Designing a minibinder against a mycobacterial oxidoreductase

The target is an oxidoreductase from Mycobacteriaceae, or possibly one domain of it: MQVAIVTGASSGIGFGCATKFAADGLAVLGTGRDADRLAGLAAEIGDPDRIATLAVDLTAADAPQQIVDAALARWGRVDYLINNAGVGSPKPLHDTDDDTLDHFLNLMLRAPFRLARDVLPHLRPGSAIINVTSTFAVVGGLRAGPTPPPRAG

The starting design is a 64-residue minibinder: MKTINVLLVPNPNGKLRITIFPVDEDDTTEILSQFDVDIDLSDDDDLEAVADIILELVEEQRKQ

A model of the two together, with the target as the first chain:
Amino acid sequence: MQVAIVTGASSGIGFGCATKFAADGLAVLGTGRDADRLAGLAAEIGDPDRIATLAVDLTAADAPQQIVDAALARWGRVDYLINNAGVGSPKPLHDTDDDTLDHFLNLMLRAPFRLARDVLPHLRPGSAIINVTSTFAVVGGLRAGPTPPPRAG
Amino acid sequence: MKTINVLLVPNPNGKLRITIFPVDEDDTTEILSQFDVDIDLSDDDDLEAVADIILELVEEQRKQ
């Protein structure tokens, strides 16, 4: 039984990935900050052999190791990492203070990098890391103001 | 092992442009897919369609 880690699993795309992966025969470790929504995910899947949840702040320095260790403790393997955690509606560029920008960078860059780094030694041939990036994480955040965005790249 | 990026960008025409490409380019024959879909990222039912696309990527890896 292959194992997927899904970040941002408490709602939206991540919730949908977790339910669909479990229905397709994968085991899923779903992470997010909202323990009640994660419990709802586990109840929706309804199969304790295919779902485990971990309520964690993905930006915390020990979160990547906690997540990888939880999947390994539960199923002894990791085959897929779905980096999907995001922030809700981003503010317009001119309203984005440095604290908000730092939070975006921590959640959208640092956390997925750390998790990919910590999972990599446990991956097998045929494994995949899938990074899901929305408009606000790549384009929307850079294009929220009236000025032209920097070139991507 | 592969790293796959899925970029979700709203178009001016009201559709969502989905771009799928590998991050590690050690095989230039890897398919880069780009297509427009009638998906609204603020609609929970439409988010299920994105999850279906991600499941399809996982299933393609399992068959490679």

All the structures here come from a model, and each effect on binding is predicted from those structures rather than measured.

Is the I4T candidate predicted to bind more strongly than the starting design? No, it appears to bind more weakly. Ile4 sits in the binder's first strand and forms backbone hydrogen bonds with the target's Ile129 and Asn131. Threonine keeps those bonds, and the binder's Gln61 even gains one to target Gly126. The contacts don't explain the loss, though a smaller, more polar side chain may pack less well here.

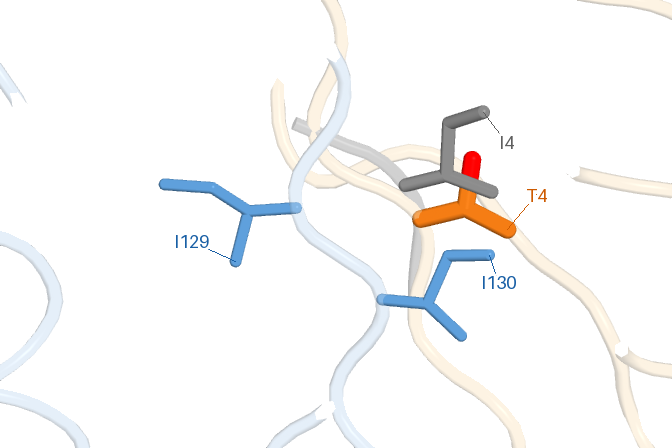
The I4T swap, with the old side chain in gray, the new one in orange, and target residues Ile129 and Ile130 in blue. The close-ups each come from a single predicted structure, whose polar contacts are dashed; some don't hold up in repeat predictions, and the text doesn't count them.

How does K2R+L8Y+V9A compare with the running best, still the starting design? It is predicted to underperform by a wide margin. All three swaps lie in the first strand. Arg2 keeps the backbone bonds to target Ser127 and Ile129, and Ala9 still touches target Thr135. Leu8 rests against the target's Ser134, whereas tyrosine also presses on its Ile13, Val132 and Thr133. The ring may crowd this spot, but its effect can't be separated from the other swaps.

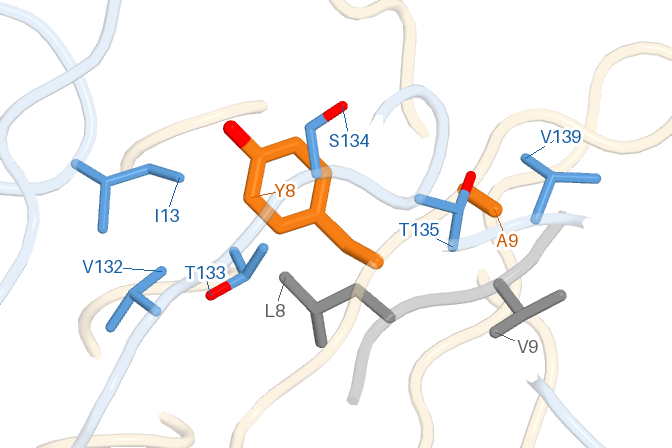
L8Y and V9A, with target residues including Ile13, Val132, Ser134 and Thr135.

Does Q34E weaken the interaction? No, predicted binding is essentially unaffected. Position 34 is in the binder's third strand, where neither glutamine nor glutamate makes lasting contact with the target. The swap is not kept.

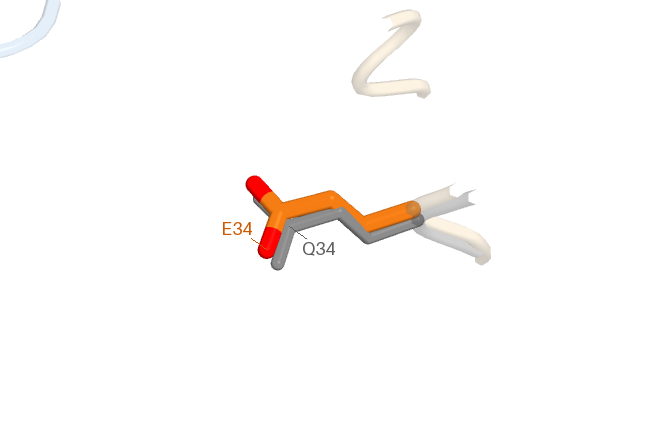
Q34E, with no target residue near enough to draw.

Is L8Q+D52W+E59Y predicted to strengthen binding? No, this candidate appears to bind far more weakly. It puts a polar amide in place of the strand's Leu8. In the binder's helix, bulky rings replace Asp52, which forms a salt bridge with target Lys20, and Glu59, which lies near target Asp24. The model can't place the resulting binder reliably, so there are no new contacts to show which swap does the harm.

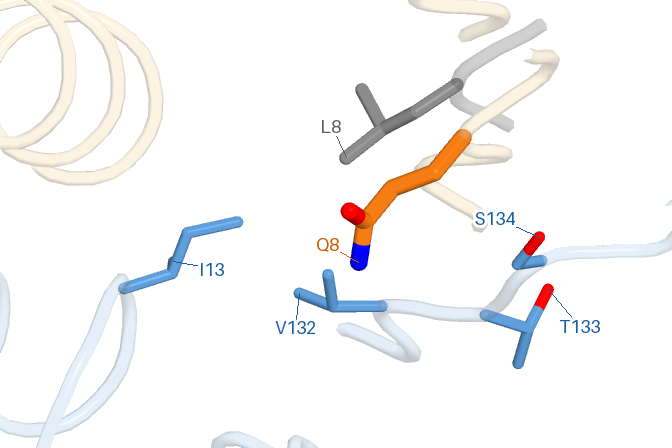
L8Q, with target residues Ile13, Val132, Thr133 and Ser134.

How does K2R+A51R+V58E fare against the running best? It is predicted to do much worse. Besides changing the strand's Lys2, it puts charges at two nonpolar helix positions: Ala51, which nestles against target Gly16, Cys17 and Lys20, and Val58, which meets target Phe21 and Tyr80. No trustworthy binding arrangement emerges. Arginine plausibly lacks room at 51, and glutamate may suit the aromatic patch poorly, but neither is tested alone.

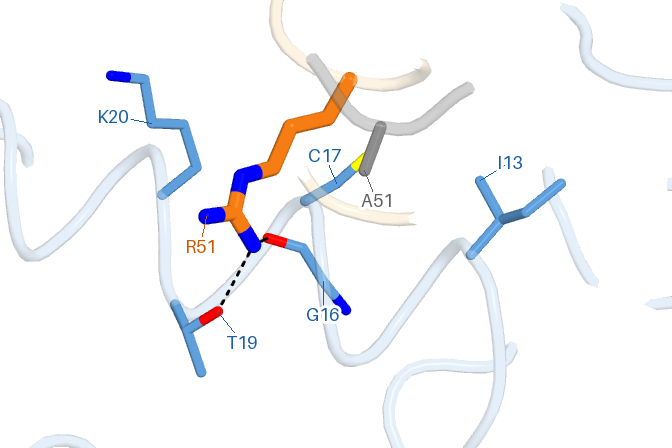
A51R, with target residues including Gly16, Cys17 and Lys20.

Does M1Q loosen the binder's hold? No, the modelled interaction is about as strong as before. At the binder's tip, Met1 lies against target Leu123, Ser127 and Ile129. Glutamine trades the Ile129 contact for one with target Leu120, suggesting that another long, flexible side chain can serve here. Methionine stays.

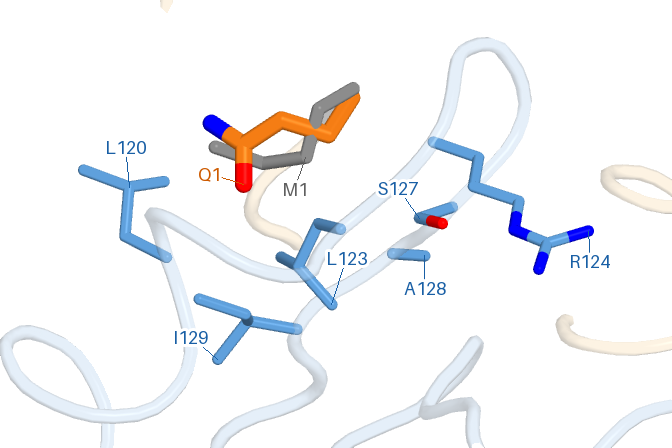
M1Q, with target residues including Leu120, Leu123, Ser127 and Ile129.

Is the D52A candidate predicted to bind more tightly? No, it appears comparable, and it is set aside. Alanine at this helix position still touches target Lys20 but gives up aspartate's salt bridge. That bridge seems dispensable, perhaps because the binder's Glu48 pairs with the same lysine. The binder's Pro10 also picks up a contact with target Phe136.

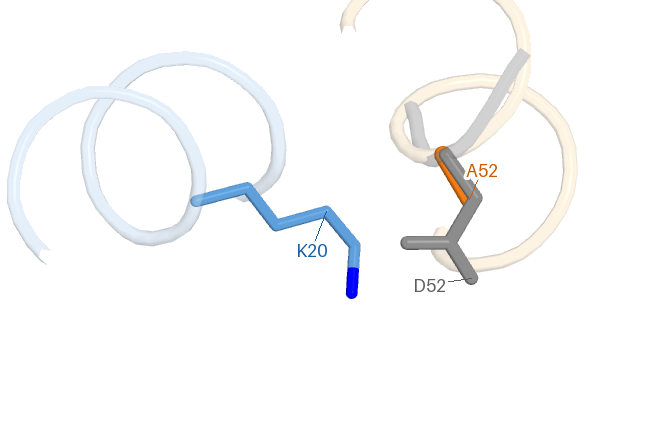
D52A beside target Lys20.

How does N5Y stand relative to the running best? The prediction is a tie, so asparagine stays. In the binder's first strand, Asn5 makes a hydrogen bond to target Asn131, while tyrosine lies against that same residue. The added packing may make up for the lost bond.

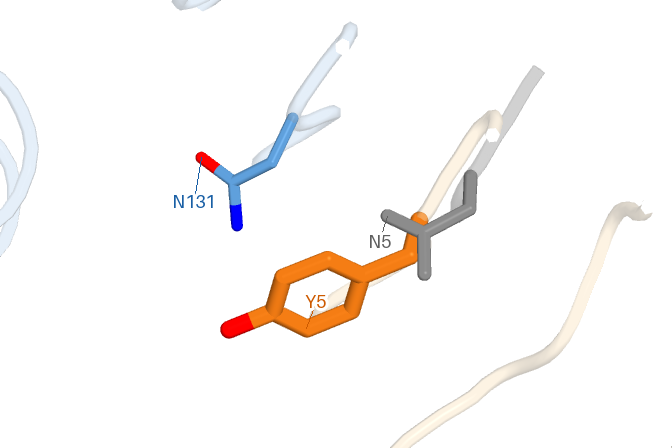
N5Y beside target Asn131.

Does V37A weaken the interaction? No, the predicted interaction tightens. Position 37 lies in the binder's third strand, and neither valine nor alanine engages the target consistently, so the contacts offer no explanation. A smaller side chain might let the binder's own fold settle differently. The V37A candidate becomes the running best.

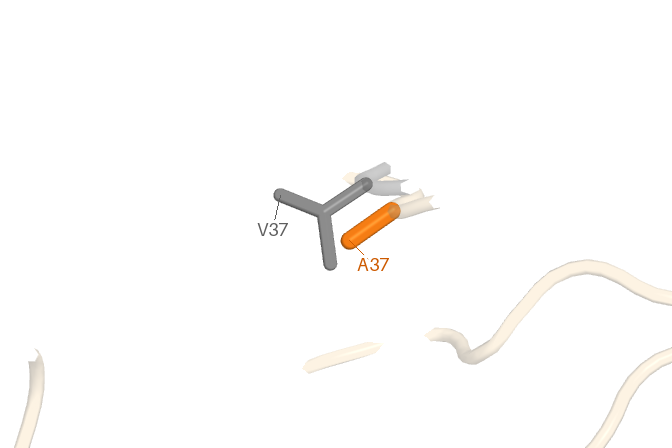
V37A, with no target residue within drawing range.

Is adding V6L+E48Q+I54P predicted to strengthen binding? No, binding appears weaker. In the strand, Leu6 preserves valine's backbone bonds and its contact with target Val132. In the helix, Gln48 exchanges the salt bridge with target Lys20 for a hydrogen bond to the backbone of target Gly16, and the binder's Asp52 loses its bridge too. Like isoleucine, Pro54 meets the target's Cys17, Phe21, Ile82 and Ile130, but it no longer reaches Val132. Proline tends to distort helices, making it a reasonable suspect alongside the lost charge pairing.

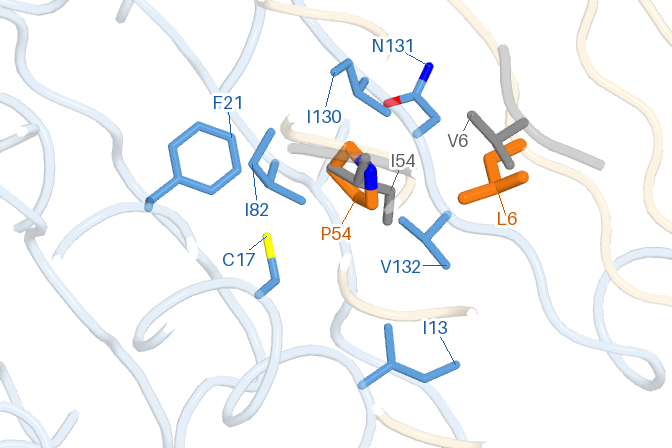
I54P and V6L, with target residues including Cys17, Phe21, Ile82, Ile130 and Val132.

How does D52I+L55K+L57R measure up to the running best? It is expected to fall far short. All three swaps are in the binder's helix. Ile52 touches target Lys20 without a salt bridge. Lys55 pairs with target Asp24 but abandons leucine's contact with target Phe21, and Arg57 loses leucine's glancing contact with target Ile130. Replacing two leucines with charged residues near a hydrophobic surface may cost more than the new bridge returns.

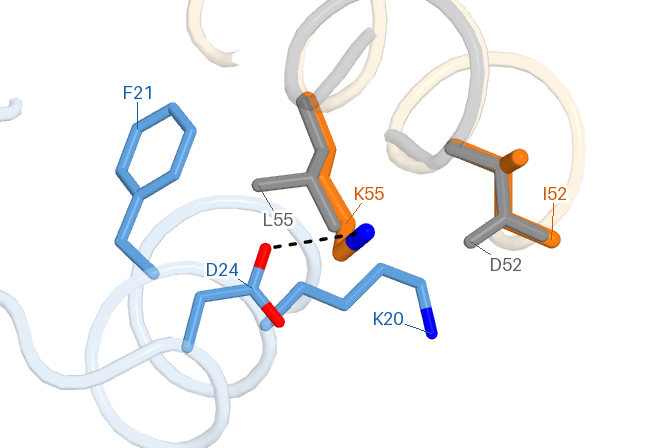
L55K and D52I, with target residues Lys20, Phe21 and Asp24.

Does F21H weaken the binder's grip? No, computed binding is essentially unchanged. This is the binder's own Phe21, in its second strand, rather than the target residue of the same name. Neither ring stays in touch with the target, which fits the neutral result, and the swap is dropped.

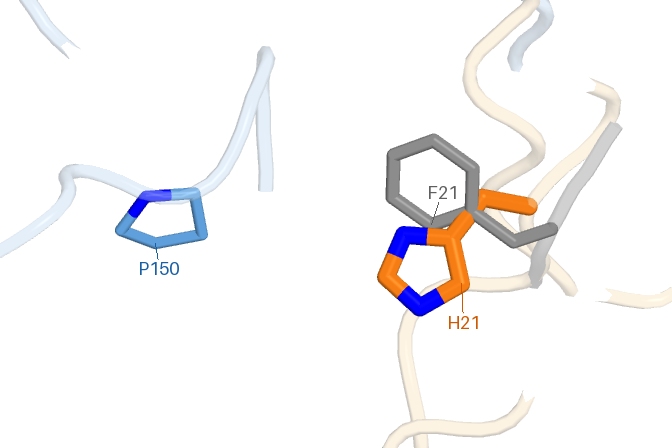
The binder's F21H swap, with target Pro150.

Is the T3I candidate predicted to bind more strongly? No, it appears comparable and is not kept. Although position 3 belongs to the binder strand that pairs with the target, threonine only grazes target Ile129 and Asn131. Isoleucine does the same, so its extra hydrophobic surface seems to find little use.

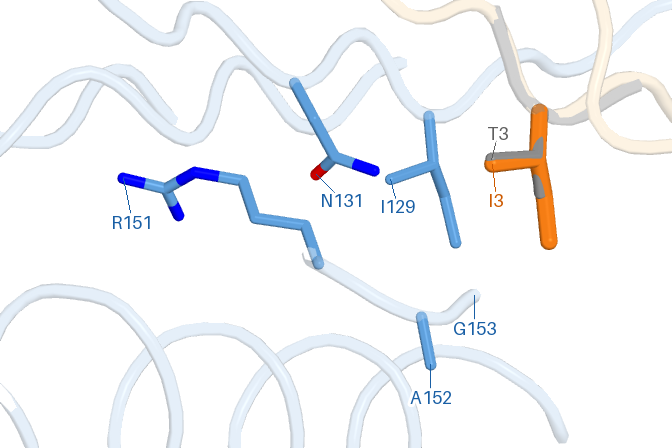
T3I, with target residues including Ile129 and Asn131.

How does I4F+V6N+L8S compare with the running best? It is predicted to be far worse. The binder's Ile4, Val6 and Leu8 form a ladder of backbone hydrogen bonds with target Ile129, Asn131, Thr133 and Thr135. None of their replacements holds on to the target. The binder shifts, and its Lys15 and Arg17 take over backbone bonds to target Thr135 and Thr133. Alternate side chains on a strand point the same way, so these swaps remodel one hydrophobic face, which the original pairing probably depends on.

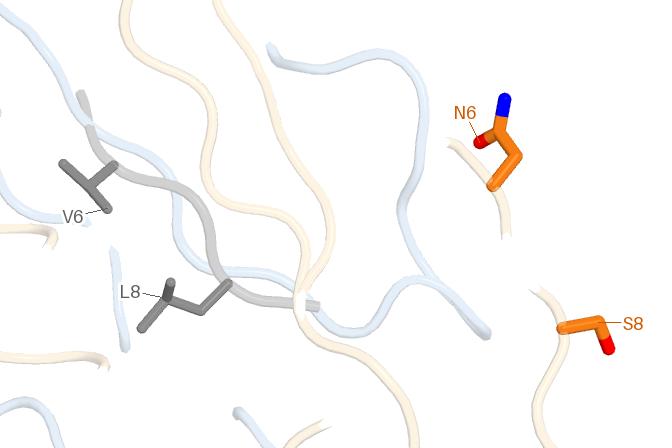
L8S and V6N, with the old binder laid onto the new pose and no target residue close enough to draw.

Does L8V weaken the interaction? Yes, predicted binding falls sharply. Valine keeps the backbone bond to target Thr133 but loses leucine's bond to target Thr135 and its contact with target Ser134. Because this swap comes alone, it points directly to position 8. Valine is hydrophobic and generally suits strands, so leucine's reach and shape are probably what matter.

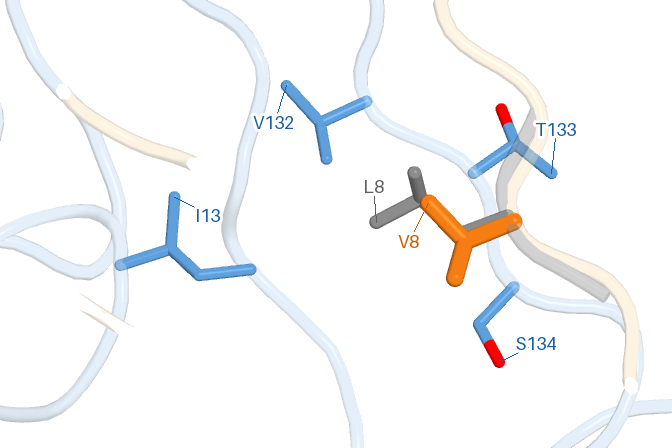
L8V, with target residues Ile13, Val132, Thr133 and Ser134.

Is F21I+L55A+E59R predicted to bind more strongly? Yes, it appears to, and it becomes the running best, with V37A retained. Binder position 21 remains out of steady contact. In the helix, Ala55 keeps leucine's contact with target Phe21 and touches target Lys20 instead of Asp24. Glu59 places a negative charge near that aspartate, whereas Arg59 forms a salt bridge with it. Turning repulsion into attraction is a plausible source of the gain, though no candidate isolates it. The gain comes even though the binder's Arg62 loses its own bridge to Asp24 and its Ile54 loses touch with target Phe21.

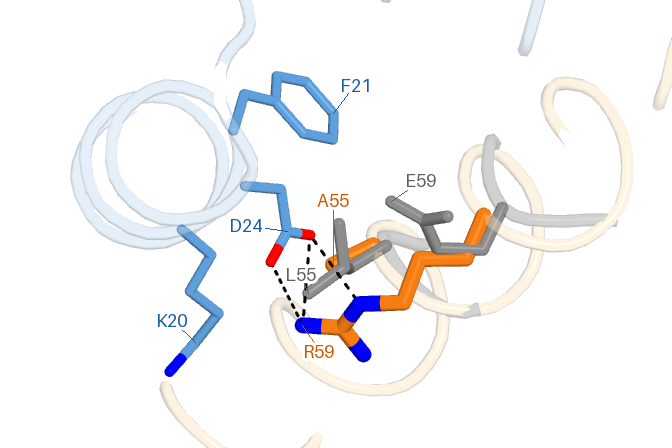
L55A and E59R, with target residues Lys20, Phe21 and Asp24.

How does N5F+L7D+E48D fare against the new running best? It is predicted to match it, and is not adopted. In the binder's strand, Phe5 replaces a hydrogen bond to target Asn131 with packing, while Asp7 makes the opposite trade at target Thr133. In the helix, Asp48 preserves the salt bridge to target Lys20. The binder's Leu8 also exchanges its bond to target Thr135 for one to Ser134. These changes may each be minor, or they may cancel.

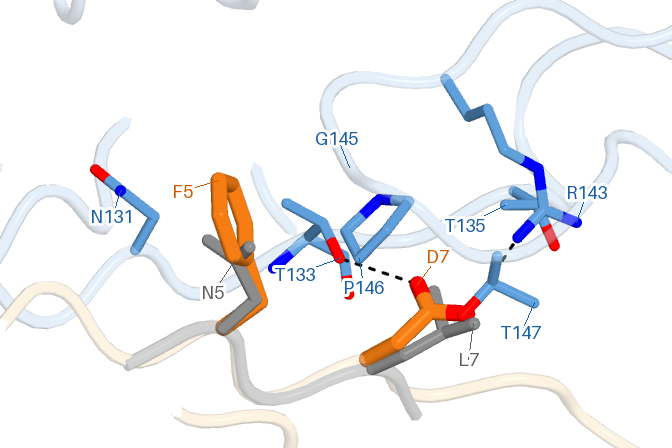
L7D and N5F, with target residues including Asn131, Thr133 and Thr135.

Does Q34E weaken the interaction in this new background? No, predicted binding is again essentially unaffected. Neither side chain at this third-strand position settles against the target. Elsewhere, the binder's Leu8 gains a contact with target Ser134 and its Val9 loses one with target Thr135. Glutamine stays.

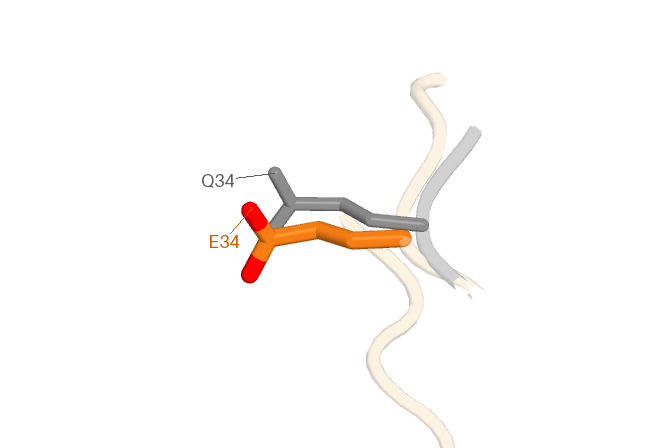
Q34E, with no target residue close enough to show.

Is T3I+V23I+E48D predicted to tighten binding? No, it appears comparable, leaving the running best unchanged. Like threonine, the binder's Ile3 only brushes target Ile129 and Asn131, and its second-strand position 23 has no lasting target contact either way. Asp48 again keeps the bridge to target Lys20, suggesting that either acidic side chain can do this job.

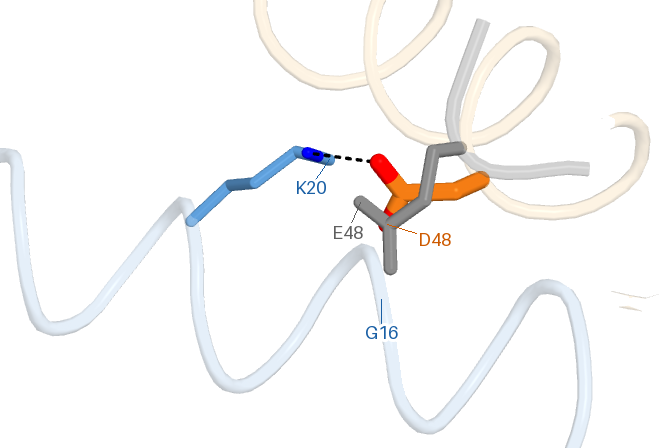
E48D, with target residues Gly16 and Lys20.

The best design overall carries F21I+V37A+L55A+E59R, has a confidently modelled interface and is predicted to bind better than the start: MKTINVLLVPNPNGKLRITIIPVDEDDTTEILSQFDADIDLSDDDDLEAVADIIAELVREQRKQ

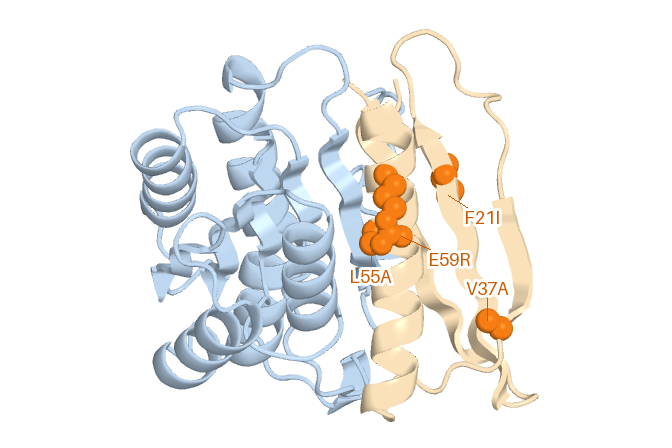
The final complex, with the target in pale blue, the binder in pale orange, and the side chains that differ from the start as orange spheres.

The predictions favor a binder that holds this target with a strand and a helix. Binder positions 2, 4, 6 and 8 pair through their backbone with the target from Ser127 to Thr135. The side chains at 4, 6 and 8 seem best kept hydrophobic and closely fitted, especially isoleucine at 4 and leucine at 8, where even valine is costly. Positions 1, 3, 5 and 7 are more forgiving.

On the binder's helix, the favored pattern is a small alanine at 51 against target Gly16 and Cys17, with nonpolar residues at 54, 55 and 58 covering the patch around target Phe21, Tyr80, Ile82 and Ile130. Complementary charges flank them: an acid at 48 for target Lys20 and arginine at 59 for target Asp24, while the acid at 52 looks optional. Much of the helix evidence comes from combined swaps, but the predictions argue against charges on its nonpolar face, proline within it, and polar or oversized side chains on the strand's hydrophobic side.